# Building a binder around an arginine in a greasy strand

An arginine in the middle of a greasy strand is an awkward thing to bind: its charge wants a partner, while its neighbors want to be covered by something oily. That arginine is the landmark of this site on the C-terminal OB-fold domain of ChsH2 from Candidatus Schekmanbacteria.

Target sequence: MEKKIKVLKCVRCDKHYLPPVNTCSNCEEIFREFSEEEVEGTGKIYSFTVVRVPSKHYKDLAPYLLAIIELEKGLRLIGRVICDDFSKVQIDQPVRLVSSKDRMHSFALIK

Starting binder, a 90-residue helical minibinder: MEELLEEAAKLFEKYFEKHGEEAREKFGEYYPFAAELVSEFEFSHEEVLRFLASTSSPDGIILAAAMFGVLIKKDPEKAKEALKKFLKNQ

Computed backbone of the complex, before any changes:
């Protein structure tokens, strides 16, 4: 199952943003024209830490990795990575998006 | 510094509606990791603020807030400028 992530591209300078974004920060504060695009939900772990005691609303989802994920177009986001063995997870390890409900992006390791 | 912290607090209230004590405790837990991220990697004040806007994960929001807190200490004037621009663009 392959999932994609909605992004916005400034039509003037072509810079990509994860929504929400109202104005292009690279151009000027009043510029507001964006085209919608999708990027692949595949990426790599840029950096991570282990969450052993989550916030109380997500208690049954721990433990997991809280990670900076690098996607296409140089985009980076904070997501979580679900895996069974944290000790073997490495920076640059490939991941795929498995859920993005309500901008809560969750990834699984590839292979 | 106090005014910048008050403006940052308004932004964080948007993302931490009911659980200030729990959020404060987890903020302290994530702060060392946030400091490590900022010291080892290139993150702009703008990008860190965009993390806050682009995730609804409570732990993710707290991490992004901690990262911005580290950036405030490193360059408070740039943090003030970035926060003002971010708030006007929202």
């Amino acid at each position: 199952m392959e999932k994609k992530i909605k992004v916005l591209k400034c039509v003037r300078c072509d810079k990509h943003y994860l929504p929400p974004v109202n104005t292009c920060s690279n151009c000027e504060e009043i510029f507001r024209e964006f085209s919608e695009e999708e990027v692949e939900g595949t990426g790599k772990i840029y950096s991570f830490t282990v969450v052993r005691v989550p916030s109380k609303h997500y208690k049954d989802l721990a433990p997991y990795l809280l990670a900076i994920i690098e996607l296409e177009k140089g985009l980076r986001l904070i997501g979580r990575v679900i895996c069974d063995d944290f000790s073997k997870v490495q920076i640059d390890q490939p991941v795929r998006l498995v859920s993005s409900k309500d901008r809560m992006h969750s990834f699984a390791l590839i292979k | 510094m106090e005014e910048l912290l008050e403006e940052a607090a308004k932004l964080f209230e948007k993302y931490f509606e009911k659980h200030g004590e729990e959020a404060r405790e987890k903020f302290g837990e994530y702060y060392p990791f946030a400091a490590e991220l900022v010291s080892e990697f290139e993150f702009s004040h703008e990008e860190v603020l965009r993390f806050l806007a682009s995730t609804s994960s409570p732990d993710g929001i707290i991490l992004a807030a901690a990262m911005f807190g580290v950036l405030i200490k490193k360059d408070p004037e740039k943090a003030k400028e970035a926060l003002k621009k971010f708030l006007k663009n929202q």

The arginine is the target's R76, with L77 and I78 beside it and I68 close by. Around this patch lie the target's Y46–V51 strand, the Y58 and Y64 region, and a loop carrying R103 and M104. In the starting design, the binder's E47 forms a salt bridge with R76, while its F51 packs against I68, R76, L77 and I78. F43 and F41 cover Y46, and F33 and Y30 lie along the neighboring strands.

Every structure here is computed, and so is every verdict on whether a swap helps, hurts or leaves binding alone; nothing was measured. Each trial changes the working design, which is replaced only when a variant is predicted to be better.

## Trial 1: F41L/F51Q

In comparison to the working design, the binder carrying F41L/F51Q shows a predicted loss of affinity for the target. The working design stays as it was. On the binder's loop, F41 packs against the target's Y46; L41 keeps that contact and adds a backbone hydrogen bond to R76. On helix 3, F51 covers I68, R76, L77 and I78. Q51 reaches the backbone of R76 and I78 with side-chain hydrogen bonds, but packs only on I78. The likely problem is a polar side chain where the target offers mostly greasy surface, though the paired swaps can't be separated.

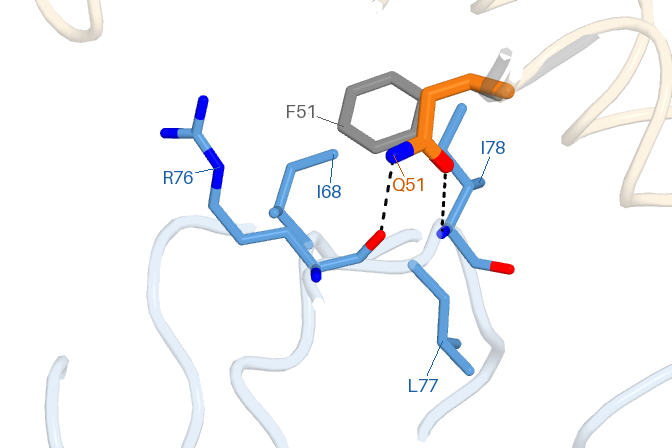
Close-up of F51Q, with the old side chain in gray, the new one in orange and the target's I68, R76, L77 and I78 in blue. These views use one predicted model apiece and draw its polar contacts as dashes; the description keeps to bonds found in a majority of the models.

## Trial 2: F43I/F51K

From what the model says, F43I/F51K likely diminishes binding, and by a large margin. The swaps are dropped. Before them, F43 on the loop packs on the target's Y46, I68 and R76, and F51 covers the patch around R76. Afterwards the model can't settle on a way to dock the binder, so there are no new contacts to trust. One plausible reason is that K51 brings a positive charge toward R76, which is also positive. The loss of F43's ring may matter as well, and this trial can't divide the blame.

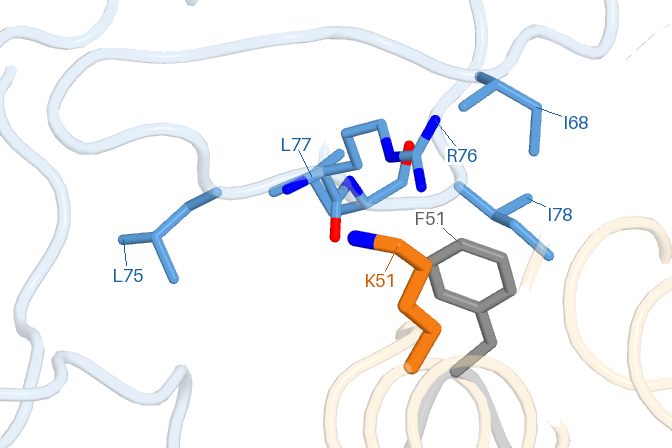
Close-up of F51K, with the variant laid onto the earlier design's pose and the target's I68, L75, R76, L77 and I78 shown.

## Trial 3: E40K/S56D

E40K/S56D makes binding stronger, by the model's prediction, and both swaps are carried forward. Residue 40, at the end of helix 2, has no steady contact with the target either before or after. The loop residue S56 uses its side chain to hydrogen-bond the backbone of the target's D102, and also pairs backbone to backbone with R103. D56 instead forms a salt bridge with R103, packs on D102 and pairs with D102's backbone. Nearby, the binder's T55 gains a hydrogen bond to R103's backbone and S57 packs on M104. Opposite charges meeting at R103 may explain the gain, but E40K could contribute too.

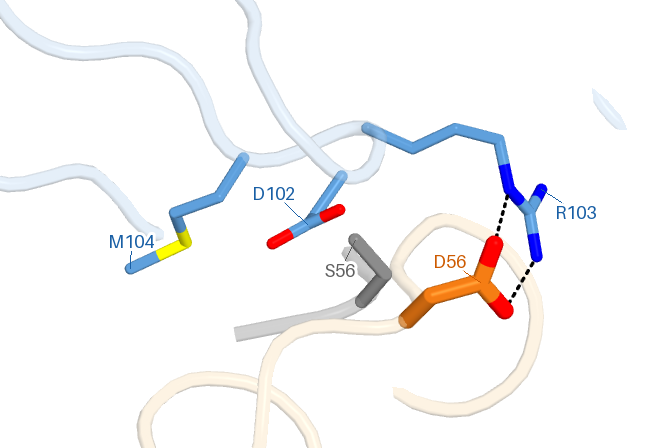
Close-up of S56D, with the target's D102, R103 and M104 shown.

## Trial 4: Y30E/A53S

The Y30E/A53S variant's affinity probably sinks far below the working design's, so neither swap is kept. Y30, on helix 2, packs on the target's V51 and L66. A53, on helix 3, sits against P20 and makes a backbone hydrogen bond to R103. With both changed, the predicted docking is no longer reliable. A negative charge facing V51 and L66 is a reasonable suspect, since neither can satisfy it, but the serine was never tried alone.

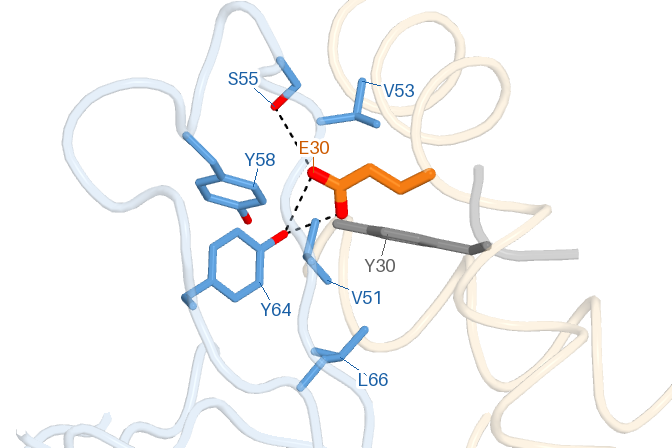
Close-up of Y30E, with the target's V51, V53, S55, Y58, Y64 and L66 shown.

## Trial 5: F33I

In comparison to the working design, the binder carrying F33I shows no predicted change in affinity for the target, or close to none. It is not adopted. F33, on helix 2, packs on the target's S47, F48 and T49, while the smaller I33 touches only T49. Y30 loses V51 and L66, and L37 lets go of I68. In return, K26's side chain hydrogen-bonds the backbone of P54, F41 reaches I91, and E42 adds a backbone hydrogen bond to Y46. These gains may roughly offset the losses.

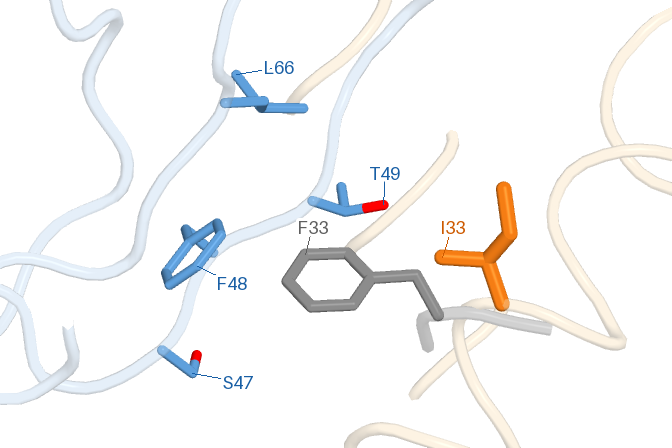
Close-up of F33I, with the target's S47, F48, T49 and L66 shown.

## Trial 6: F33M

From what the model says, F33M likely enhances binding, and M33 joins the working design. The starting point is the same F33, packed on the target's S47, F48 and T49. M33 only grazes T49 and V50. Around it, L37 now packs on T49 but gives up I68, F41 reaches I91, and E42 gains its backbone bond to Y46, while Y30 again loses V51 and L66. Much of this also happened with isoleucine, so the contacts don't really explain why methionine is predicted to do better.

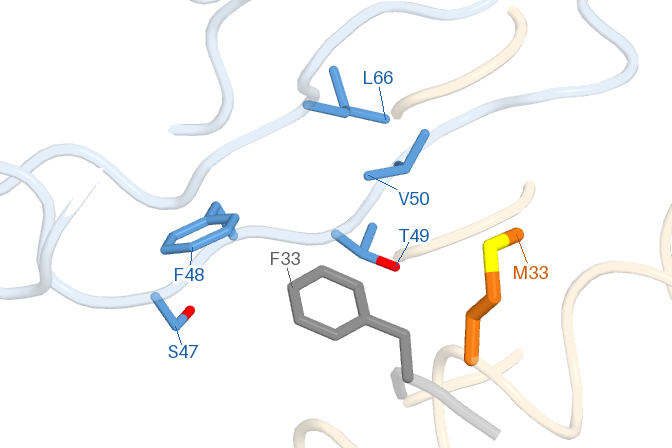
Close-up of F33M, with the target's S47, F48, T49, V50 and L66 shown.

## Trial 7: F41I/F51E

F41I/F51E is predicted to make binding much weaker, and the working design stands. F41 now packs on the target's Y46, S47 and I91, and F51 still covers I68, R76, L77 and I78. With both rings gone, the model finds no docking it trusts. On charge alone, E51 might seem a good partner for R76. It would also have to sit among I68, L77 and I78, which probably favor an oily side chain. As before, residue 51 was not changed alone.

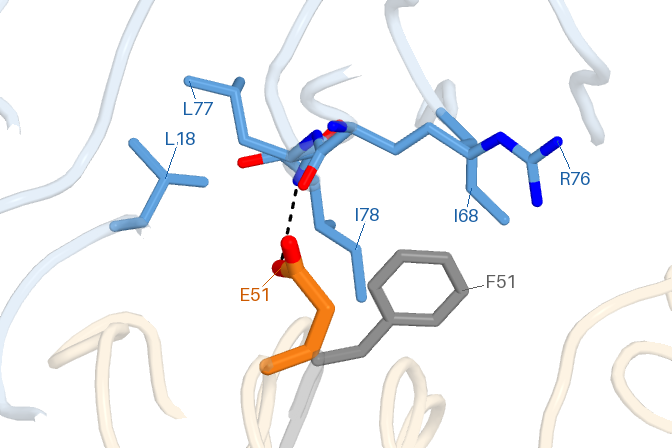
Close-up of F51E, with the target's L18, I68, R76, L77 and I78 shown.

## Trial 8: D56S/S57D

The D56S/S57D variant's affinity probably sinks below the working design's, so D56 and S57 remain. D56 holds the target's R103 through a salt bridge, packing and hydrogen bonds, despite lying close to the like-charged D102. S56 keeps a backbone pairing with R103 and hydrogen-bonds D102's backbone, but the salt bridge is gone. Next door, S57 lightly touches Y58, R103 and M104; D57 packs on M104 and forms a new salt bridge with R80. That new bridge apparently doesn't repay what is lost, including T55's bond to R103's backbone.

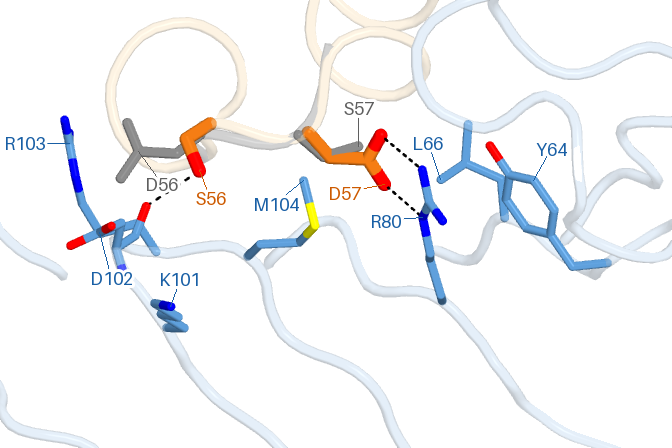
Close-up of D56S and S57D, with the target's Y64, L66, R80, K101, D102, R103 and M104 shown.

## Trial 9: A53E/I62A

In comparison to the working design, the binder carrying A53E/I62A shows a large predicted loss of affinity for the target. Neither swap is kept. E53 still packs on the target's P20 and keeps its backbone hydrogen bond to R103. I62, on helix 4, touches nothing steadily on the target, and neither does A62. The visible losses are hydrogen bonds from T55 and D56 to R103's backbone, which seem too small to account for the size of the drop. Trimming I62 might loosen the binder itself, but the contacts can't show that.

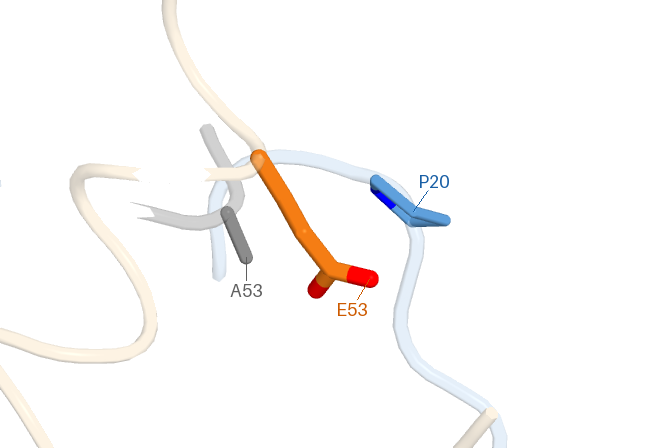
Close-up of A53E, with the target's P20 shown.

## Trial 10: F43L

From what the model says, F43L likely diminishes binding severely, and F43 stays. This swap stands alone, so the result belongs to position 43. F43 packs on the target's Y46 and I68 from the loop between helices 2 and 3. Leucine is greasy too, yet with it the model loses its confident docking. The natural inference is that this spot needs the size and flat aromatic face of phenylalanine, not just oiliness.

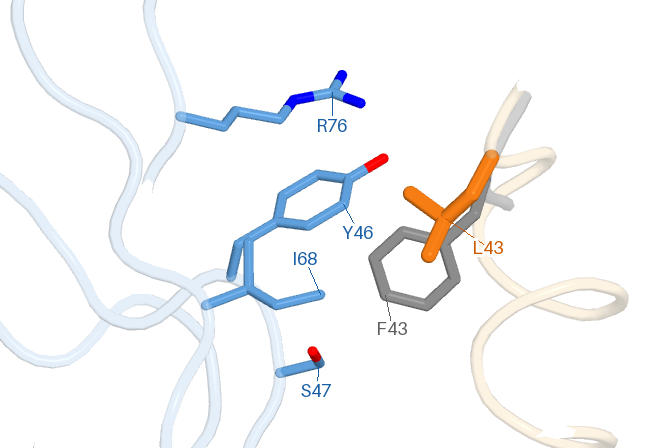
Close-up of F43L, with the target's Y46, S47, I68 and R76 shown.

## Trial 11: E42D

E42D makes binding no different, or nearly so, by prediction, and E42 is retained. E42 sits on the same loop and hydrogen-bonds the target's Y46 and R76 through its backbone. D42 does exactly the same. Because the backbone does the work, a side chain shorter by one carbon probably matters little. Elsewhere, R50 gains a hydrogen bond to L18's backbone and K85 gains contact with S25, while T55 and D56 lose hydrogen bonds to R103's backbone.

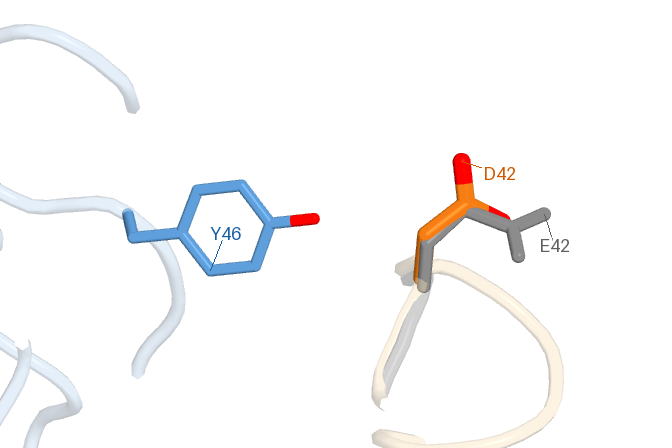
Close-up of E42D, with the target's Y46 shown.

## Trial 12: F41Y/D59E

The F41Y/D59E variant's affinity probably falls far below the working design's, and both swaps are discarded. Y41 packs on the target's Y46, S47 and I91, just as F41 does. D59, at the start of helix 4, hydrogen-bonds S55 and Y64 and packs on P54 and S55. E59 keeps those hydrogen bonds but trades P54 for Y58 and Y64. L37 also loses T49. Glutamate's extra length may fit less well here, but the contacts don't explain so large a drop.

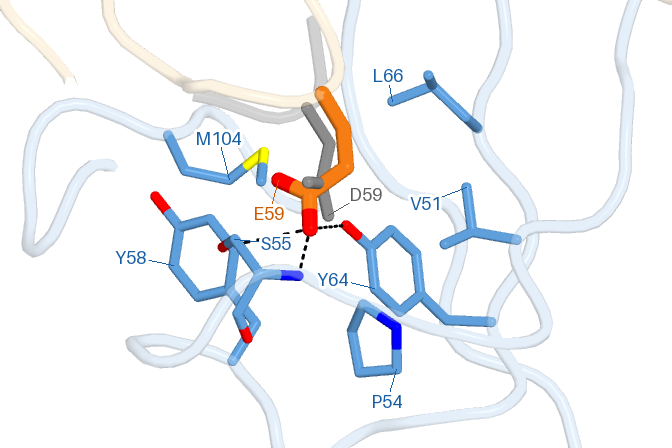
Close-up of D59E, with the target's V51, P54, S55, Y58, Y64, L66 and M104 shown.

## Trial 13: L37N/E47D

In comparison to the working design, the binder carrying L37N/E47D shows a large predicted loss of affinity for the target. L37 and E47 stay. L37, on helix 2, packs on the target's T49; N37 makes a backbone hydrogen bond to T49 and packs on V51. D47 preserves the salt bridge with R76 and adds contact with I68. But the whole binder shifts: F41 leaves Y46 for F48, T49 and L66, and E22 loses S55 and K56. A polar asparagine on this largely greasy face may be part of the trouble, though the pairing leaves that open.

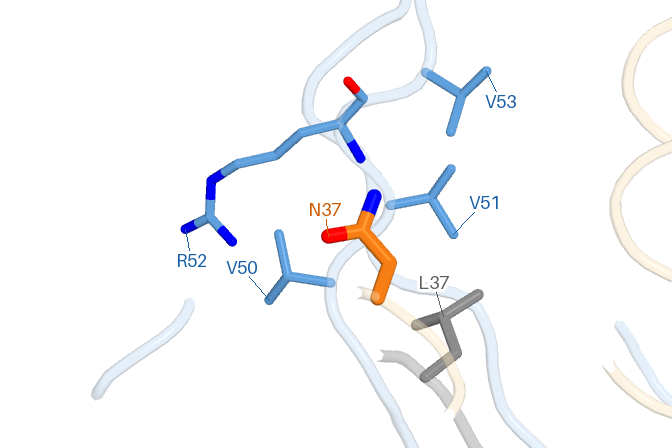
Close-up of L37N, with the old binder laid onto the new pose and the target's V50, V51, R52 and V53 shown.

## Trial 14: F41K

From what the model says, F41K likely enhances binding, so K41 enters the working design. F41 packs on the target's Y46, S47 and I91, and K41 packs on the same three. Lysine's long carbon chain can plausibly cover them while its charged end stays in water. Nearby, M33 now packs on V51, and L37 packs on S47 and makes a backbone hydrogen bond to it. The cost is two hydrogen bonds to R103, one from A53's backbone and one from T55.

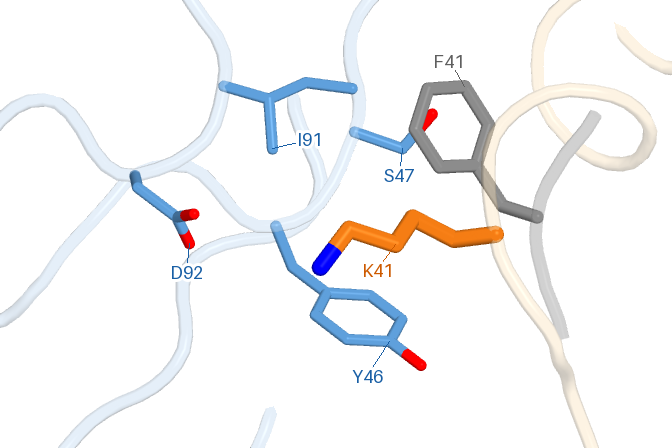
Close-up of F41K, with the target's Y46, S47, I91 and D92 shown.

## Trial 15: K40E

K40E makes binding weaker, according to the prediction, and K40 is kept. In the current model K40 does touch the target: its side chain hydrogen-bonds F48's backbone and packs on I91. E40 has no steady contact. L37 also loses its backbone bond to S47 and its packing on I68, while K26 and N89 pick up hydrogen bonds elsewhere. The simplest reading is that lysine's contacts with F48 and I91 are worth having.

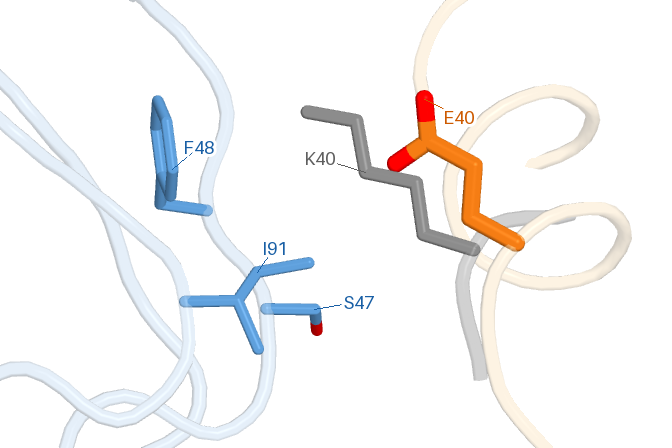
Close-up of K40E, with the target's S47, F48 and I91 shown.

## Trial 16: K40Y

The K40Y variant's affinity probably sinks below the working design's, and K40 stays again. The starting contacts are the same, to the target's F48 and I91, and Y40 holds neither. K41 beside it also loses S47. K26's new hydrogen bond to P54's backbone and P58's contact with H57 don't appear to compensate. Since Y40 is neutral and aromatic, a negative charge can't be the only thing that hurts here; losing lysine's own contacts fits both results.

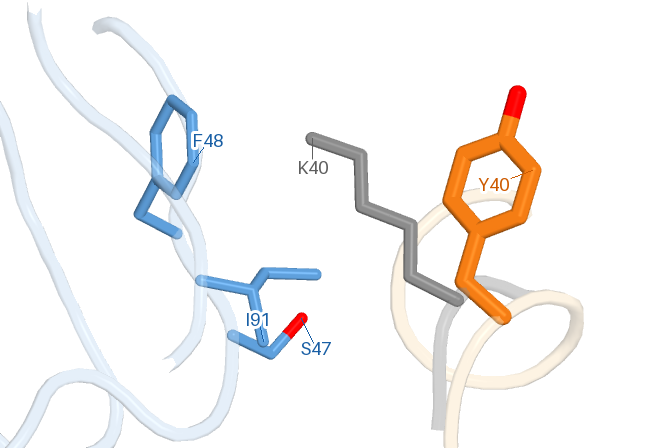
Close-up of K40Y, with the target's S47, F48 and I91 shown.

## Trial 17: M33F

In comparison to the working design, the binder carrying M33F shows a large predicted loss of affinity for the target. M33 remains. M33 packs on the target's T49 and V51, while F33 covers S47, F48 and T49, and Y30 regains L66. That looks like a fair exchange, but L37 loses its backbone bond to S47 and K26 lets go of P54 and S55. The bulkier ring may crowd out these neighboring contacts.

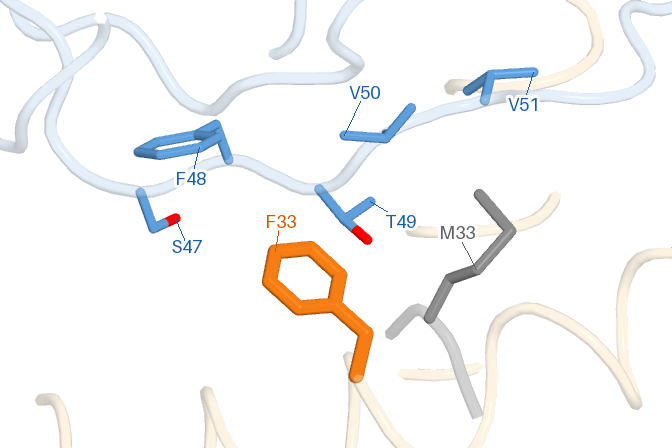
Close-up of M33F, with the target's S47, F48, T49, V50 and V51 shown.

## Trial 18: N89A

From what the model says, N89A likely has little or no effect on binding, and N89 is left in place. N89, on the last helix, meets the target's T23 through a backbone hydrogen bond, a side-chain hydrogen bond and packing. A89 keeps only the backbone bond. The side chain's contacts, at the edge of the site, probably contribute little.

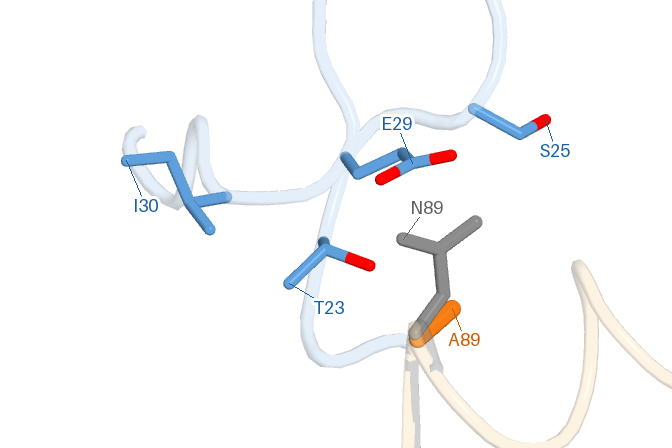
Close-up of N89A, with the target's T23, S25, E29 and I30 shown.

## The final design

The best design is the one left standing after F41K. It carries four swaps from the start, F33M, E40K, F41K and S56D, and its predicted binding is far better than the starting design's.

Final binder: MEELLEEAAKLFEKYFEKHGEEAREKFGEYYPMAAELVSKKEFSHEEVLRFLASTDSPDGIILAAAMFGVLIKKDPEKAKEALKKFLKNQ

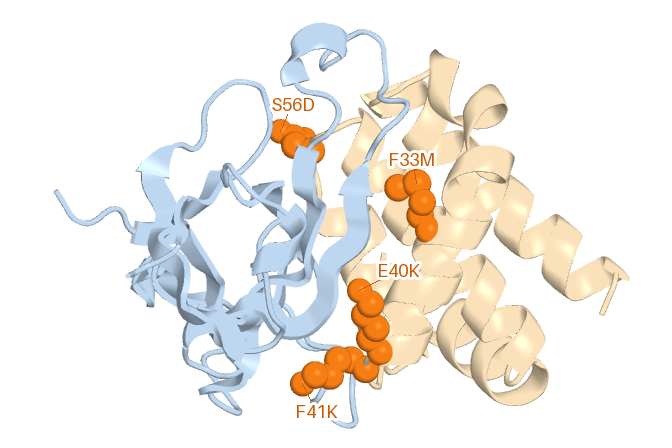
The whole final complex, with the target in pale blue, the binder in pale orange and the side chains that differ from the start as orange spheres.

## What this target wants from a binder

The predictions favor an oily, aromatic center. F43 against Y46 and I68 has the clearest support, because even leucine fails there on its own. F51 covers I68, R76, L77 and I78; glutamine, lysine and glutamate all did worse there, but always alongside another swap. Beside it, E47 answers R76's charge. L37 and Y30 probably need to stay greasy, though their polar replacements were also tested only in pairs.

Around that center, the predictions favor side chains that suit their particular spot. Position 33 prefers methionine to phenylalanine, with isoleucine about level with phenylalanine, so more packing is not automatically better. Lysine suits position 41, where it covers Y46, S47 and I91, and position 40, where it reaches F48 and I91. Aspartate at 56 is a sensible partner for R103, and D59 is best left alone for its hydrogen bonds to S55 and Y64, though neither was tested by itself.

The things to avoid are polar or charged side chains against the I68, L77 and I78 patch, and smaller replacements for F43. Positions 42 and 89 look more forgiving: there the backbone keeps its hydrogen bonds, and modest side-chain changes are predicted to cost little.